# Fitting a helical minibinder to a streptococcal peptidase C39-like domain

This site asks a binder to cover exposed nonpolar groups while satisfying the hydroxyls, charged side chains and open backbone that lie among them. The target is a peptidase C39-like domain-containing protein from Streptococcus, and the binder is an 80-residue miniprotein that meets it with helices 3 and 4.

Target sequence: MDATGCVPTTLAMVISGITGTEVLPTTVADYLYIHTNEFNKDGFGTSSRGIVRAAQHWDLTTETLFTASAVKEVLSQGHHVLGAVGTSIFAHYPVTHELVLKGYDNGKTYVRDPYNAANNGWYLVDYLFGVKSVDPTDNTEGSPFIAIKG

Starting binder: GRSMLEEVKEILKKVNLSKEQKKAAKLLYKAFENGDVDSVQRQMAKSLIKAGKKGDVEDIKEVLDNMAKYFKMKEDRKNQ

Co-folded model of the target and the binder:
């Protein structure tokens, strides 16, 4: 599975939801391509640093999340989280995949999978963080889990 | 007030760390001392302070483990 379009799509969903203004995946991808070195370098998609740079362009702040507890906390506060996962029900090695997390209930969060809506649903945060991507591109911010705050 | 480096040192002296976790902490201390802290390292330091204020030893160790991986990733990139 090619993850090249996952980050622009998930980030556009989150930006649009927070700002109330329609932001298209192509607009996000164009920003990343034109103004950063973080998109589609050698065909490998968008880095977590690219996620942070794009969110800042739309005047959103971010928080990189280094523990499952931190993920639970920001979700319980109502923020969105973008998370890249590796081998899991969402992706198979060597491919990684980007998910949107929103909402929190007793250790679980609601996952939107932009490629496979059949996977949408509530999952344990501990599970999601346990299958986080180890790909260097997804870890340029020190973790593949990034809160987007509005 | 106390500097970010001083807060991190205070927190970590109270925690029984592995050899690799101690190594990561020392690399962080060197980065602060040299004025060479990148944005990721600063965020990790803030996470350590937050976990320390909550007394969350498991989170402290998890941040240090991620920090060790981050330092290794940076070192590997220099060799490419």
């Amino acid at each position: 599975m090619d993850a090249t379009g996952c980050v622009p799509t998930t980030l556009a969903m989150v930006i649009s939801g927070i700002t109330g203004t329609e932001v298209l995946p192509t607009t996000v991808a164009d920003y990343l391509y034109i103004h950063t070195n973080e998109f589609n370098k050698d065909g490998f998609g968008t880095s977590s640093r690219g996620i942070v740079r794009a969110a800042q362009h739309w005047d959103l702040t971010t928080e990189t999340l280094f523990t499952a507890s931190a993920v639970k906390e920001v979700l319980s506060q109502g923020h969105h989280v973008l998370g890249a996962v590796g081998t899991s029900i969402f992706a198979h090695y060597p491919v990684t995949h980007e998910l949107v997390l929103k909402g929190y209930d007793n250790g679980k969060t609601y996952v939107r999978d932009p490629y496979n809506a059949a996977n949408n649903g509530w999952y344990l945060v501990d599970y999601l963080f346990g299958v986080k991507s180890v790909d260097p591109t997804d870890n340029t911010e020190g973790s593949p889990f990034i809160a987007i705050k509005g | 007030g106390r500097s970010m480096l001083e807060e991190v040192k205070e927190i970590l002296k109270k925690v029984n760390l592995s050899k690799e976790q101690k190594k990561a902490a020392k690399l962080l201390y060197k980065a602060f001392e040299n004025g060479d802290v990148d944005s990721v390292q600063r965020q990790m330091a803030k996470s350590l302070i937050k976990a320390g204020k909550k007394g969350d030893v498991e989170d402290i160790k998890e941040v240090l483990d991620n920090m060790a991986k981050y330092f290794k990733m940076k070192e590997d990139r220099k060799n490419q």

All structures and outcomes here are computed rather than measured, with each shift in binding reflecting how a structure prediction model rates that variant's interface. Every trial modifies the best design so far, called the reference, and is compared with it.

## 1. M44W, K50N and M73S

In the starting binder, Met44 lies against the target's Phe66 and Gly142, Lys50 forms a salt bridge with target Glu73, and Met73 rests on target Pro136 and Asn139. Replacing all three is predicted to weaken binding greatly. The variant cannot be placed reliably on the target. Added bulk, a lost charge pair and reduced nonpolar contact could each contribute.

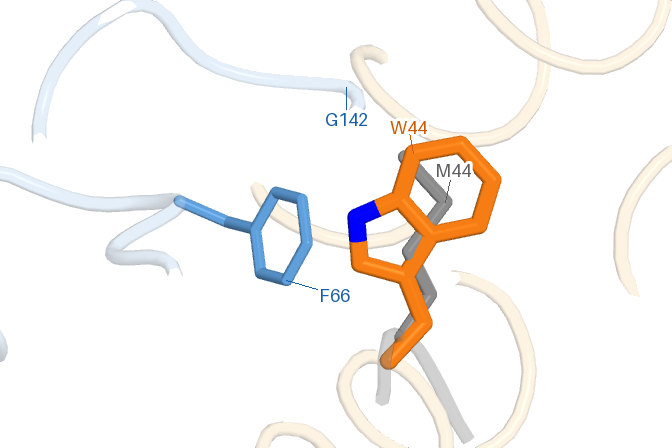
M44W beside target Phe66 and Gly142, with the old side chain in gray, the new one in orange and target residues in blue. These views use one predicted model apiece and draw its polar contacts as dashes; the text counts only contacts that most of the models share.

## 2. Q43Y, D56L and M73N

Binder Gln43 hydrogen-bonds to the backbone and side chain of target Thr64 and touches Phe66. Binder Asp56, in a loop, grazes target Ser69, while Met73 meets target Pro136 and Asn139. The combination is predicted to be severely damaging. With no dependable bound structure, the loss of the glutamine's hydrogen bonds is only one possible cause.

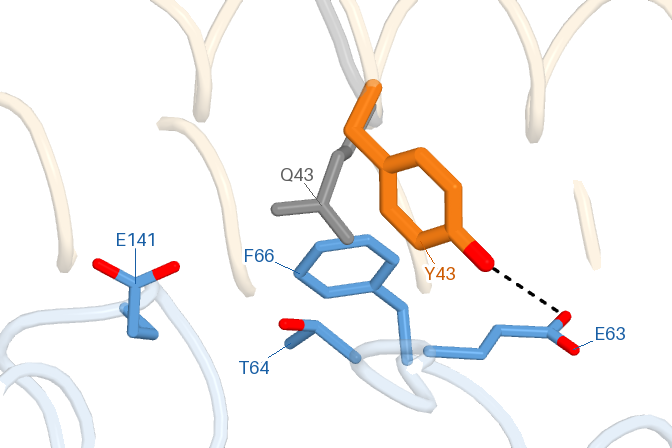
Q43Y with target Glu63, Thr64, Phe66 and Glu141.

## 3. V40T and S47N

On binder helix 3, Val40 contacts target Glu141, and Ser47 just reaches target Phe66. Predicted binding is much weaker after these changes. The new contacts are uncertain, and this trial alone cannot separate the added polarity at position 40 from the larger side chain at 47.

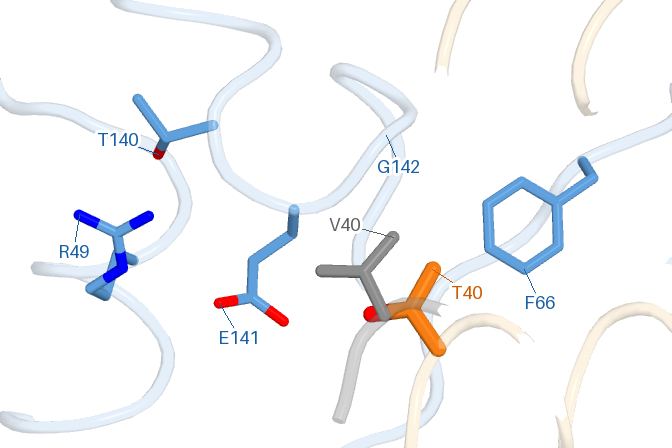
V40T near target Arg49, Phe66 and Thr140 to Gly142.

## 4. V40Y

The binder's compact Val40, which sits against target Glu141, becomes an aromatic residue. This single change is predicted to be highly damaging. No convincing complex emerges, and a likely explanation is that the ring is too large for the space beside the target's Glu141 loop.

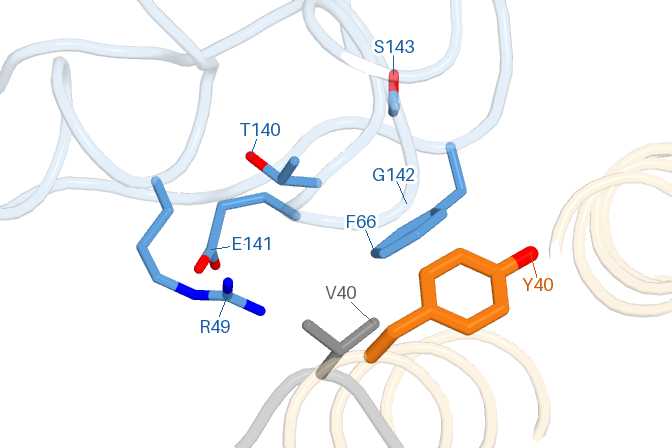
V40Y with target Arg49, Phe66 and Thr140 to Ser143.

## 5. D59Q and E62V

Asp59 and Glu62 on binder helix 4 both touch target Thr67, and Asp59 also hydrogen-bonds to target Ser69. Together the changes are predicted to weaken binding sharply. The binder's position becomes uncertain. Glutamine may fit the serine hydroxyl poorly, or valine may fall short of Thr67.

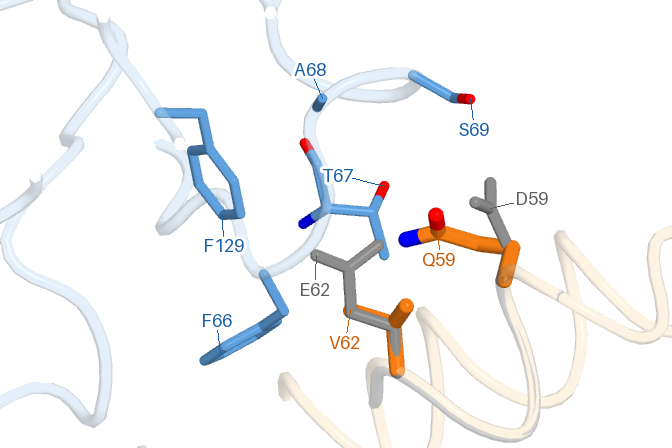
E62V and D59Q, overlaid on the earlier design's pose, with target Phe66 to Ser69 and Phe129.

## 6. V40T

Binder Val40, next to target Glu141, now becomes threonine with no accompanying change. The substitution is predicted to be tolerated, leaving binding about the same, and the starting design remains the reference.

Thr40 keeps the contact and adds a hydrogen bond to the Glu141 backbone, which may only repay the cost of taking its hydroxyl out of water. This result points to S47N, alone or in combination with V40T, as the problem in trial 3.

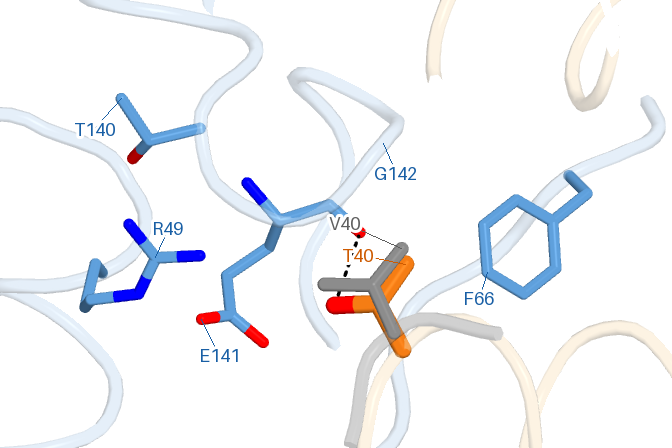
V40T alongside target Arg49, Phe66, Thr140, Glu141 and Gly142.

## 7. E62Q and V63T

Binder Glu62 leans on target Thr67, while its neighbour Val63 only brushes target Phe66 and Thr67. The pair of changes is predicted to be advantageous, and both enter the reference.

Gln62 retains Thr67, reaches target Phe129 and hydrogen-bonds to the backbone of target Ala68. Thr63 settles against Phe66, although binder Gln43 loses its bond to the target's Thr64 backbone. A neutral amide plausibly suits this partly aromatic spot better than a carboxylate does, but neither change is tested alone.

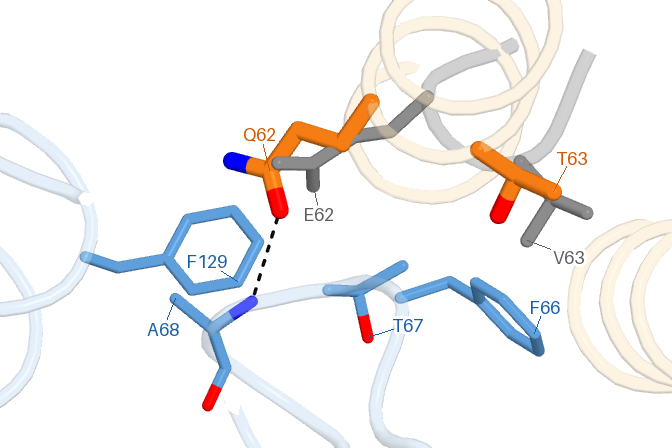
E62Q and V63T with target Phe66, Thr67, Ala68 and Phe129.

## 8. K50F

Phenylalanine replaces binder Lys50, the salt-bridge partner of target Glu73. A large loss of binding is predicted. The variant finds no reliable placement, probably because an uncharged ring cannot replace the lysine's attraction to the carboxylate. Loss of the same pairing may have contributed in trial 1.

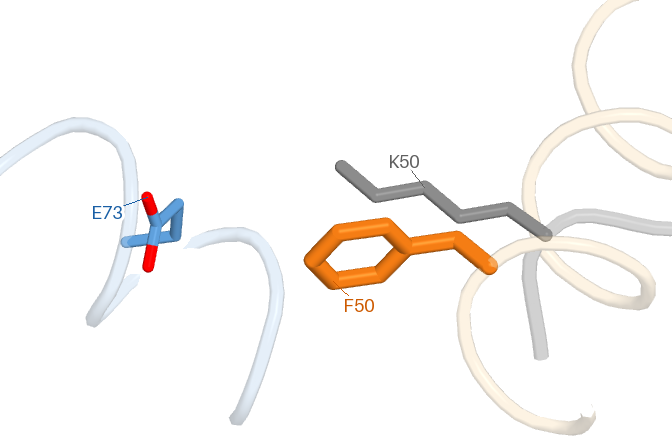
K50F and target Glu73.

## 9. V40K and D59Q

Binder Val40 touches target Glu141, and binder Asp59 engages target Thr67 and Ser69. These changes are predicted to be very damaging. Although lysine might seem a natural partner for Glu141, no trustworthy structure supports such a pairing. Its length may be unsuitable, or the fault may lie with D59Q, which is shared with trial 5.

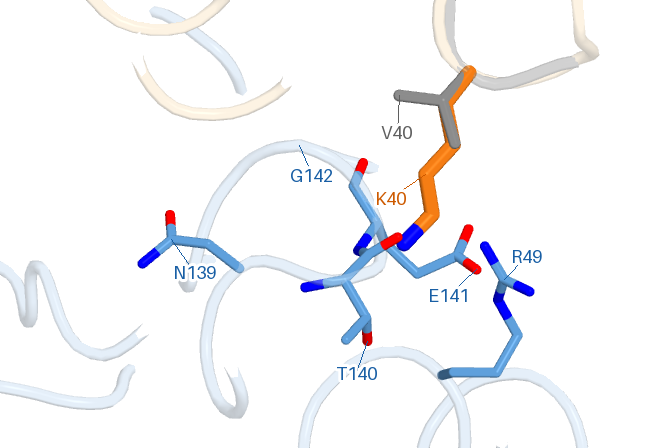
V40K, superimposed on the earlier design's pose, with target Arg49 and Asn139 to Gly142.

## 10. Q43S, M44F and S47V

Binder Gln43 and Met44 both contact target Phe66, with Met44 extending to Gly142, while binder Ser47 skims target Phe66 and Thr67. Rebuilding this patch is predicted to weaken binding substantially. The resulting contacts cannot be assigned. Greater hydrophobicity around Phe66 is apparently not enough, perhaps because the new shapes fit it poorly.

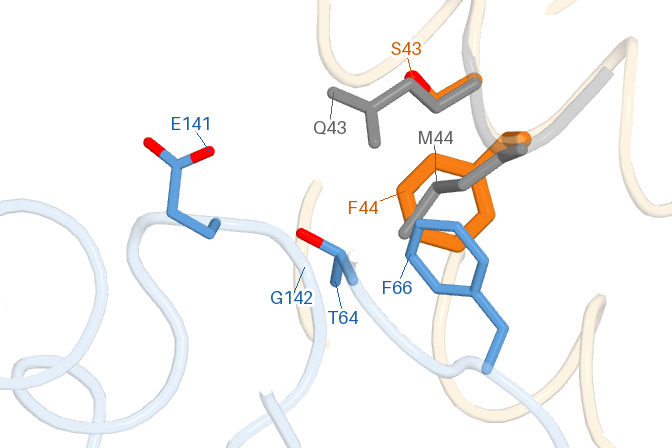
M44F and Q43S, laid over the earlier design's pose, with target Thr64, Phe66, Glu141 and Gly142.

## 11. N66E, M73Q and R77Y

Binder Asn66 hydrogen-bonds to the backbone of target Phe66. Farther along helix 4, Met73 now rests on target Pro136 and Thr140, and Arg77 lightly contacts those residues and Thr137. The predicted effect is severe damage, with no well-defined complex. Glutamate cannot donate a hydrogen bond as asparagine can, which offers one explanation, though the other changes may matter too.

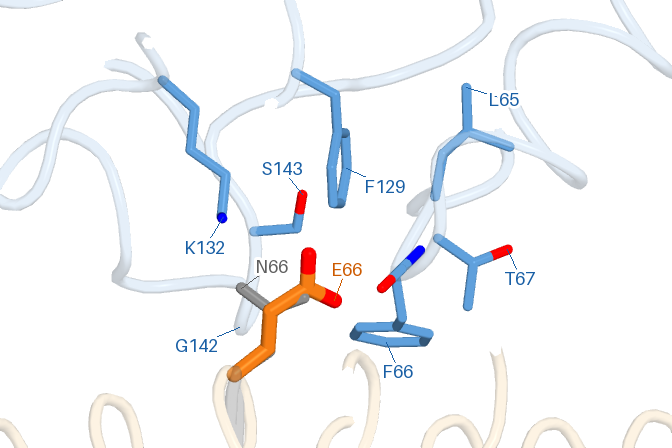
N66E, placed on the earlier design's pose, among target residues including Leu65, Phe66, Thr67 and Lys132.

## 12. M44V

Binder Met44, spanning target Phe66 and Gly142, becomes a shorter, branched hydrophobic residue. This alone is predicted to weaken binding greatly, and the bound arrangement is left unresolved. Valine probably lacks the necessary reach. Since the variants carrying tryptophan or phenylalanine also fare badly, methionine's slender, flexible shape may matter, although those trials include other changes.

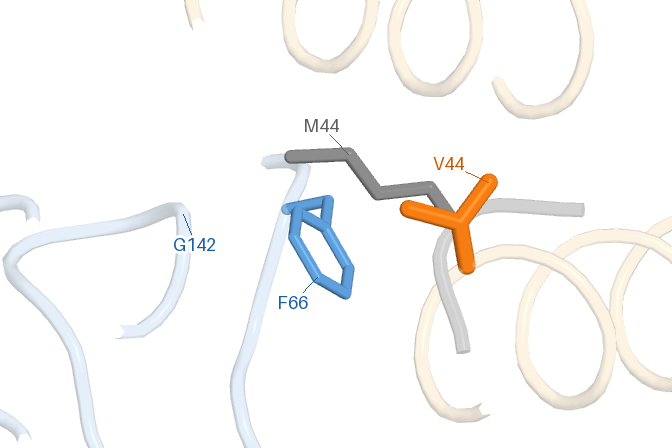
M44V next to target Phe66 and Gly142.

## 13. Q43R and S47K

Long, positive side chains replace binder Gln43, which lies against target Phe66, and Ser47, at the fringe of target Phe66 and Thr67. The result is predicted to be strongly damaging. No reliable contacts can be read from it. Crowding or burial of charge beside the ring is plausible, and tight space at position 47 would also fit trials 3 and 10.

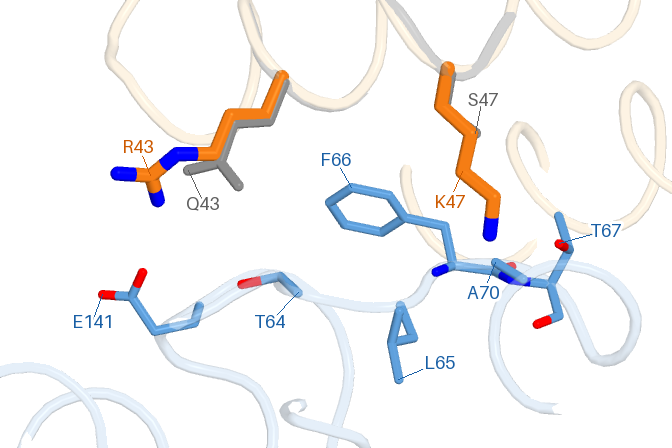
Q43R and S47K, overlaid on the earlier design's pose, with target Thr64 to Thr67, Ala70 and Glu141.

## 14. K14G, K46E and R77E

Neither Lys14, in a binder loop, nor Lys46, on helix 3, contacts the target consistently. Binder Arg77 only grazes target Pro136, Thr137 and Thr140. The set is predicted to strengthen binding, and all three changes are carried into the reference.

None of the new residues makes a persistent target contact, so the contacts do not explain the gain. The more negative overall charge or an effect on the binder's own fold could be involved.

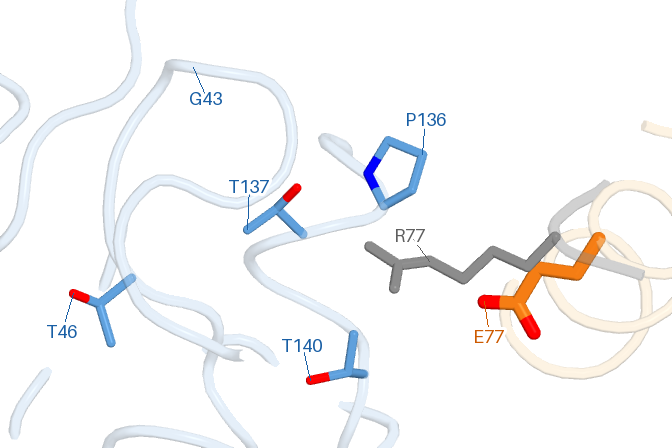
R77E with target Gly43, Thr46, Pro136, Thr137 and Thr140.

## 15. K69V

Lys69 on binder helix 4 sits near target Lys132, which is also positive. Valine here is predicted to be advantageous, and this variant becomes the reference.

Val69 nestles against target Val134 and Asn139, while binder Ser47 gains firmer contact with target Phe66. The benefit likely comes from relieving charge repulsion, adding nonpolar contact, or both.

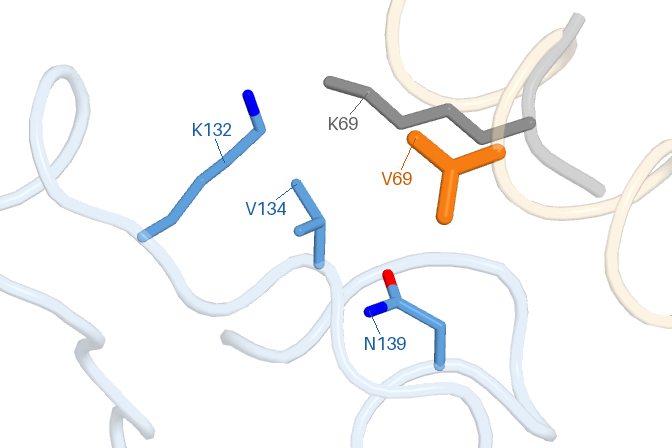
K69V beside target Lys132, Val134 and Asn139.

## 16. T63W

Binder Thr63, in contact with target Phe66, gives way to tryptophan. Predicted binding falls steeply, and the binder has no clear seat on the target. Valine and threonine are both accommodated here, which suggests that the much larger indole does not fit.

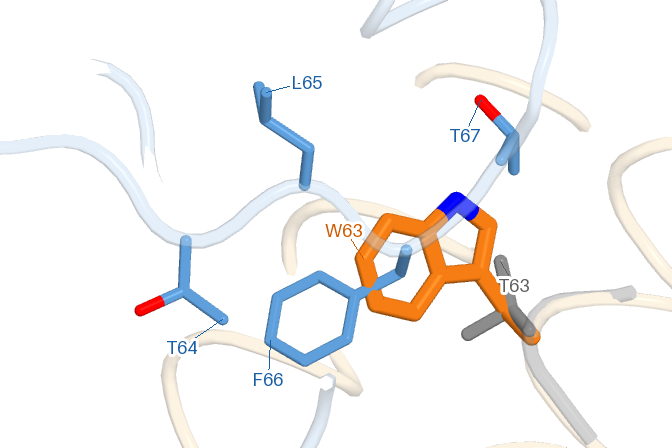
T63W, superimposed on the earlier design's pose, with target Thr64 to Thr67.

## 17. K50H and D59N

Binder Lys50 pairs with target Glu73, while Asp59 touches target Thr67 and hydrogen-bonds to Ser69. Though both replacements stay polar, they are predicted to be highly damaging together. The interface cannot be modelled with confidence. Histidine is shorter than lysine and mostly neutral, so a lost salt bridge would agree with trial 8. The effect of D59N remains unseparated.

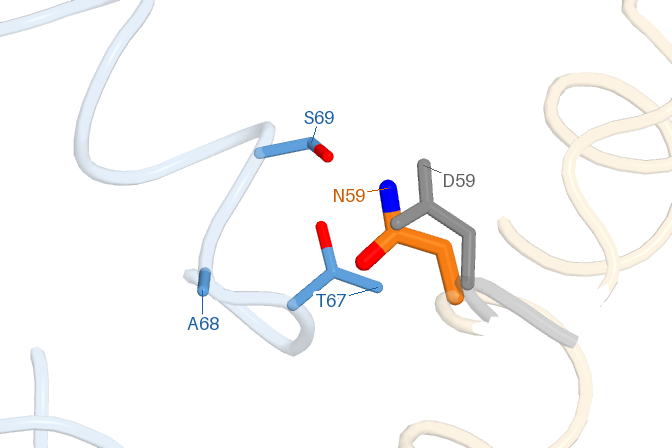
D59N, laid over the earlier design's pose, with target Thr67, Ala68 and Ser69.

## 18. M44W, T63K and N66L

Binder Met44, Thr63 and Asn66 all touch target Phe66. Met44 also meets target Gly142, and Asn66 bonds to the Phe66 backbone. Changing them together is predicted to weaken binding drastically. No dependable geometry results. Larger residues may crowd the ring, and a leucine side chain cannot supply the hydrogen bond.

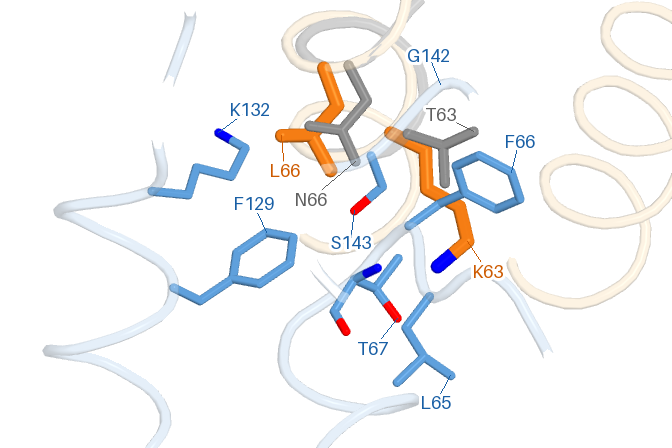
N66L and T63K, placed on the earlier design's pose, among target residues including Phe66, Thr67, Phe129 and Gly142.

## The resulting design

The best design overall is the variant from trial 15, carrying K14G, K46E, E62Q, V63T, K69V and R77E. Its interface is modelled confidently, and it is predicted to bind far better than the starting design.

Final binder: GRSMLEEVKEILKGVNLSKEQKKAAKLLYKAFENGDVDSVQRQMAESLIKAGKKGDVEDIKQTLDNMAVYFKMKEDEKNQ

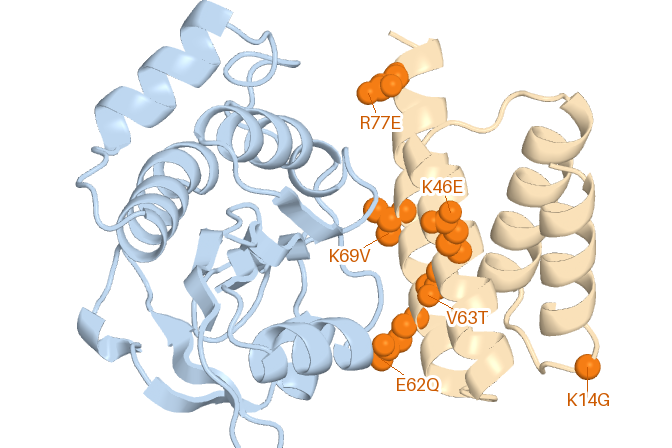
The final complex, with the target in pale blue, the binder in pale orange and side chains that differ from the start as orange spheres.

## What this target wants

The predictions favor a close fit around target Phe66, provided by binder Gln43, Met44, Ser47, Thr63 and Asn66. They point to a long, flexible hydrophobic residue at 44, small residues at 47 and 63, and an amide at 66 that can bond to the target backbone. Single changes support this reading at 44 and 63, whereas the rest relies on combined changes.

Around that centre, the favored binder has lysine at 50 for target Glu73, aspartate at 59 for target Ser69, and glutamine at 62 for target Ala68 and Phe129, although the last two are never isolated. Position 40 suits compact valine or threonine, and 69 prefers valine to a positive charge near target Lys132. Binder Tyr70 covers target Gly142, and Met73 covers target Pro136 and Thr140, but their individual contributions are untested. Binder Glu77 ends up near the like charge of target Asp42, so it should not be assumed helpful in itself.

The predictions argue against large aromatic residues at binder positions 40 and 63, shortening Met44, and removing the positive charge at 50. They favor keeping the shape of the Phe66 patch while adjusting polarity and charge around it.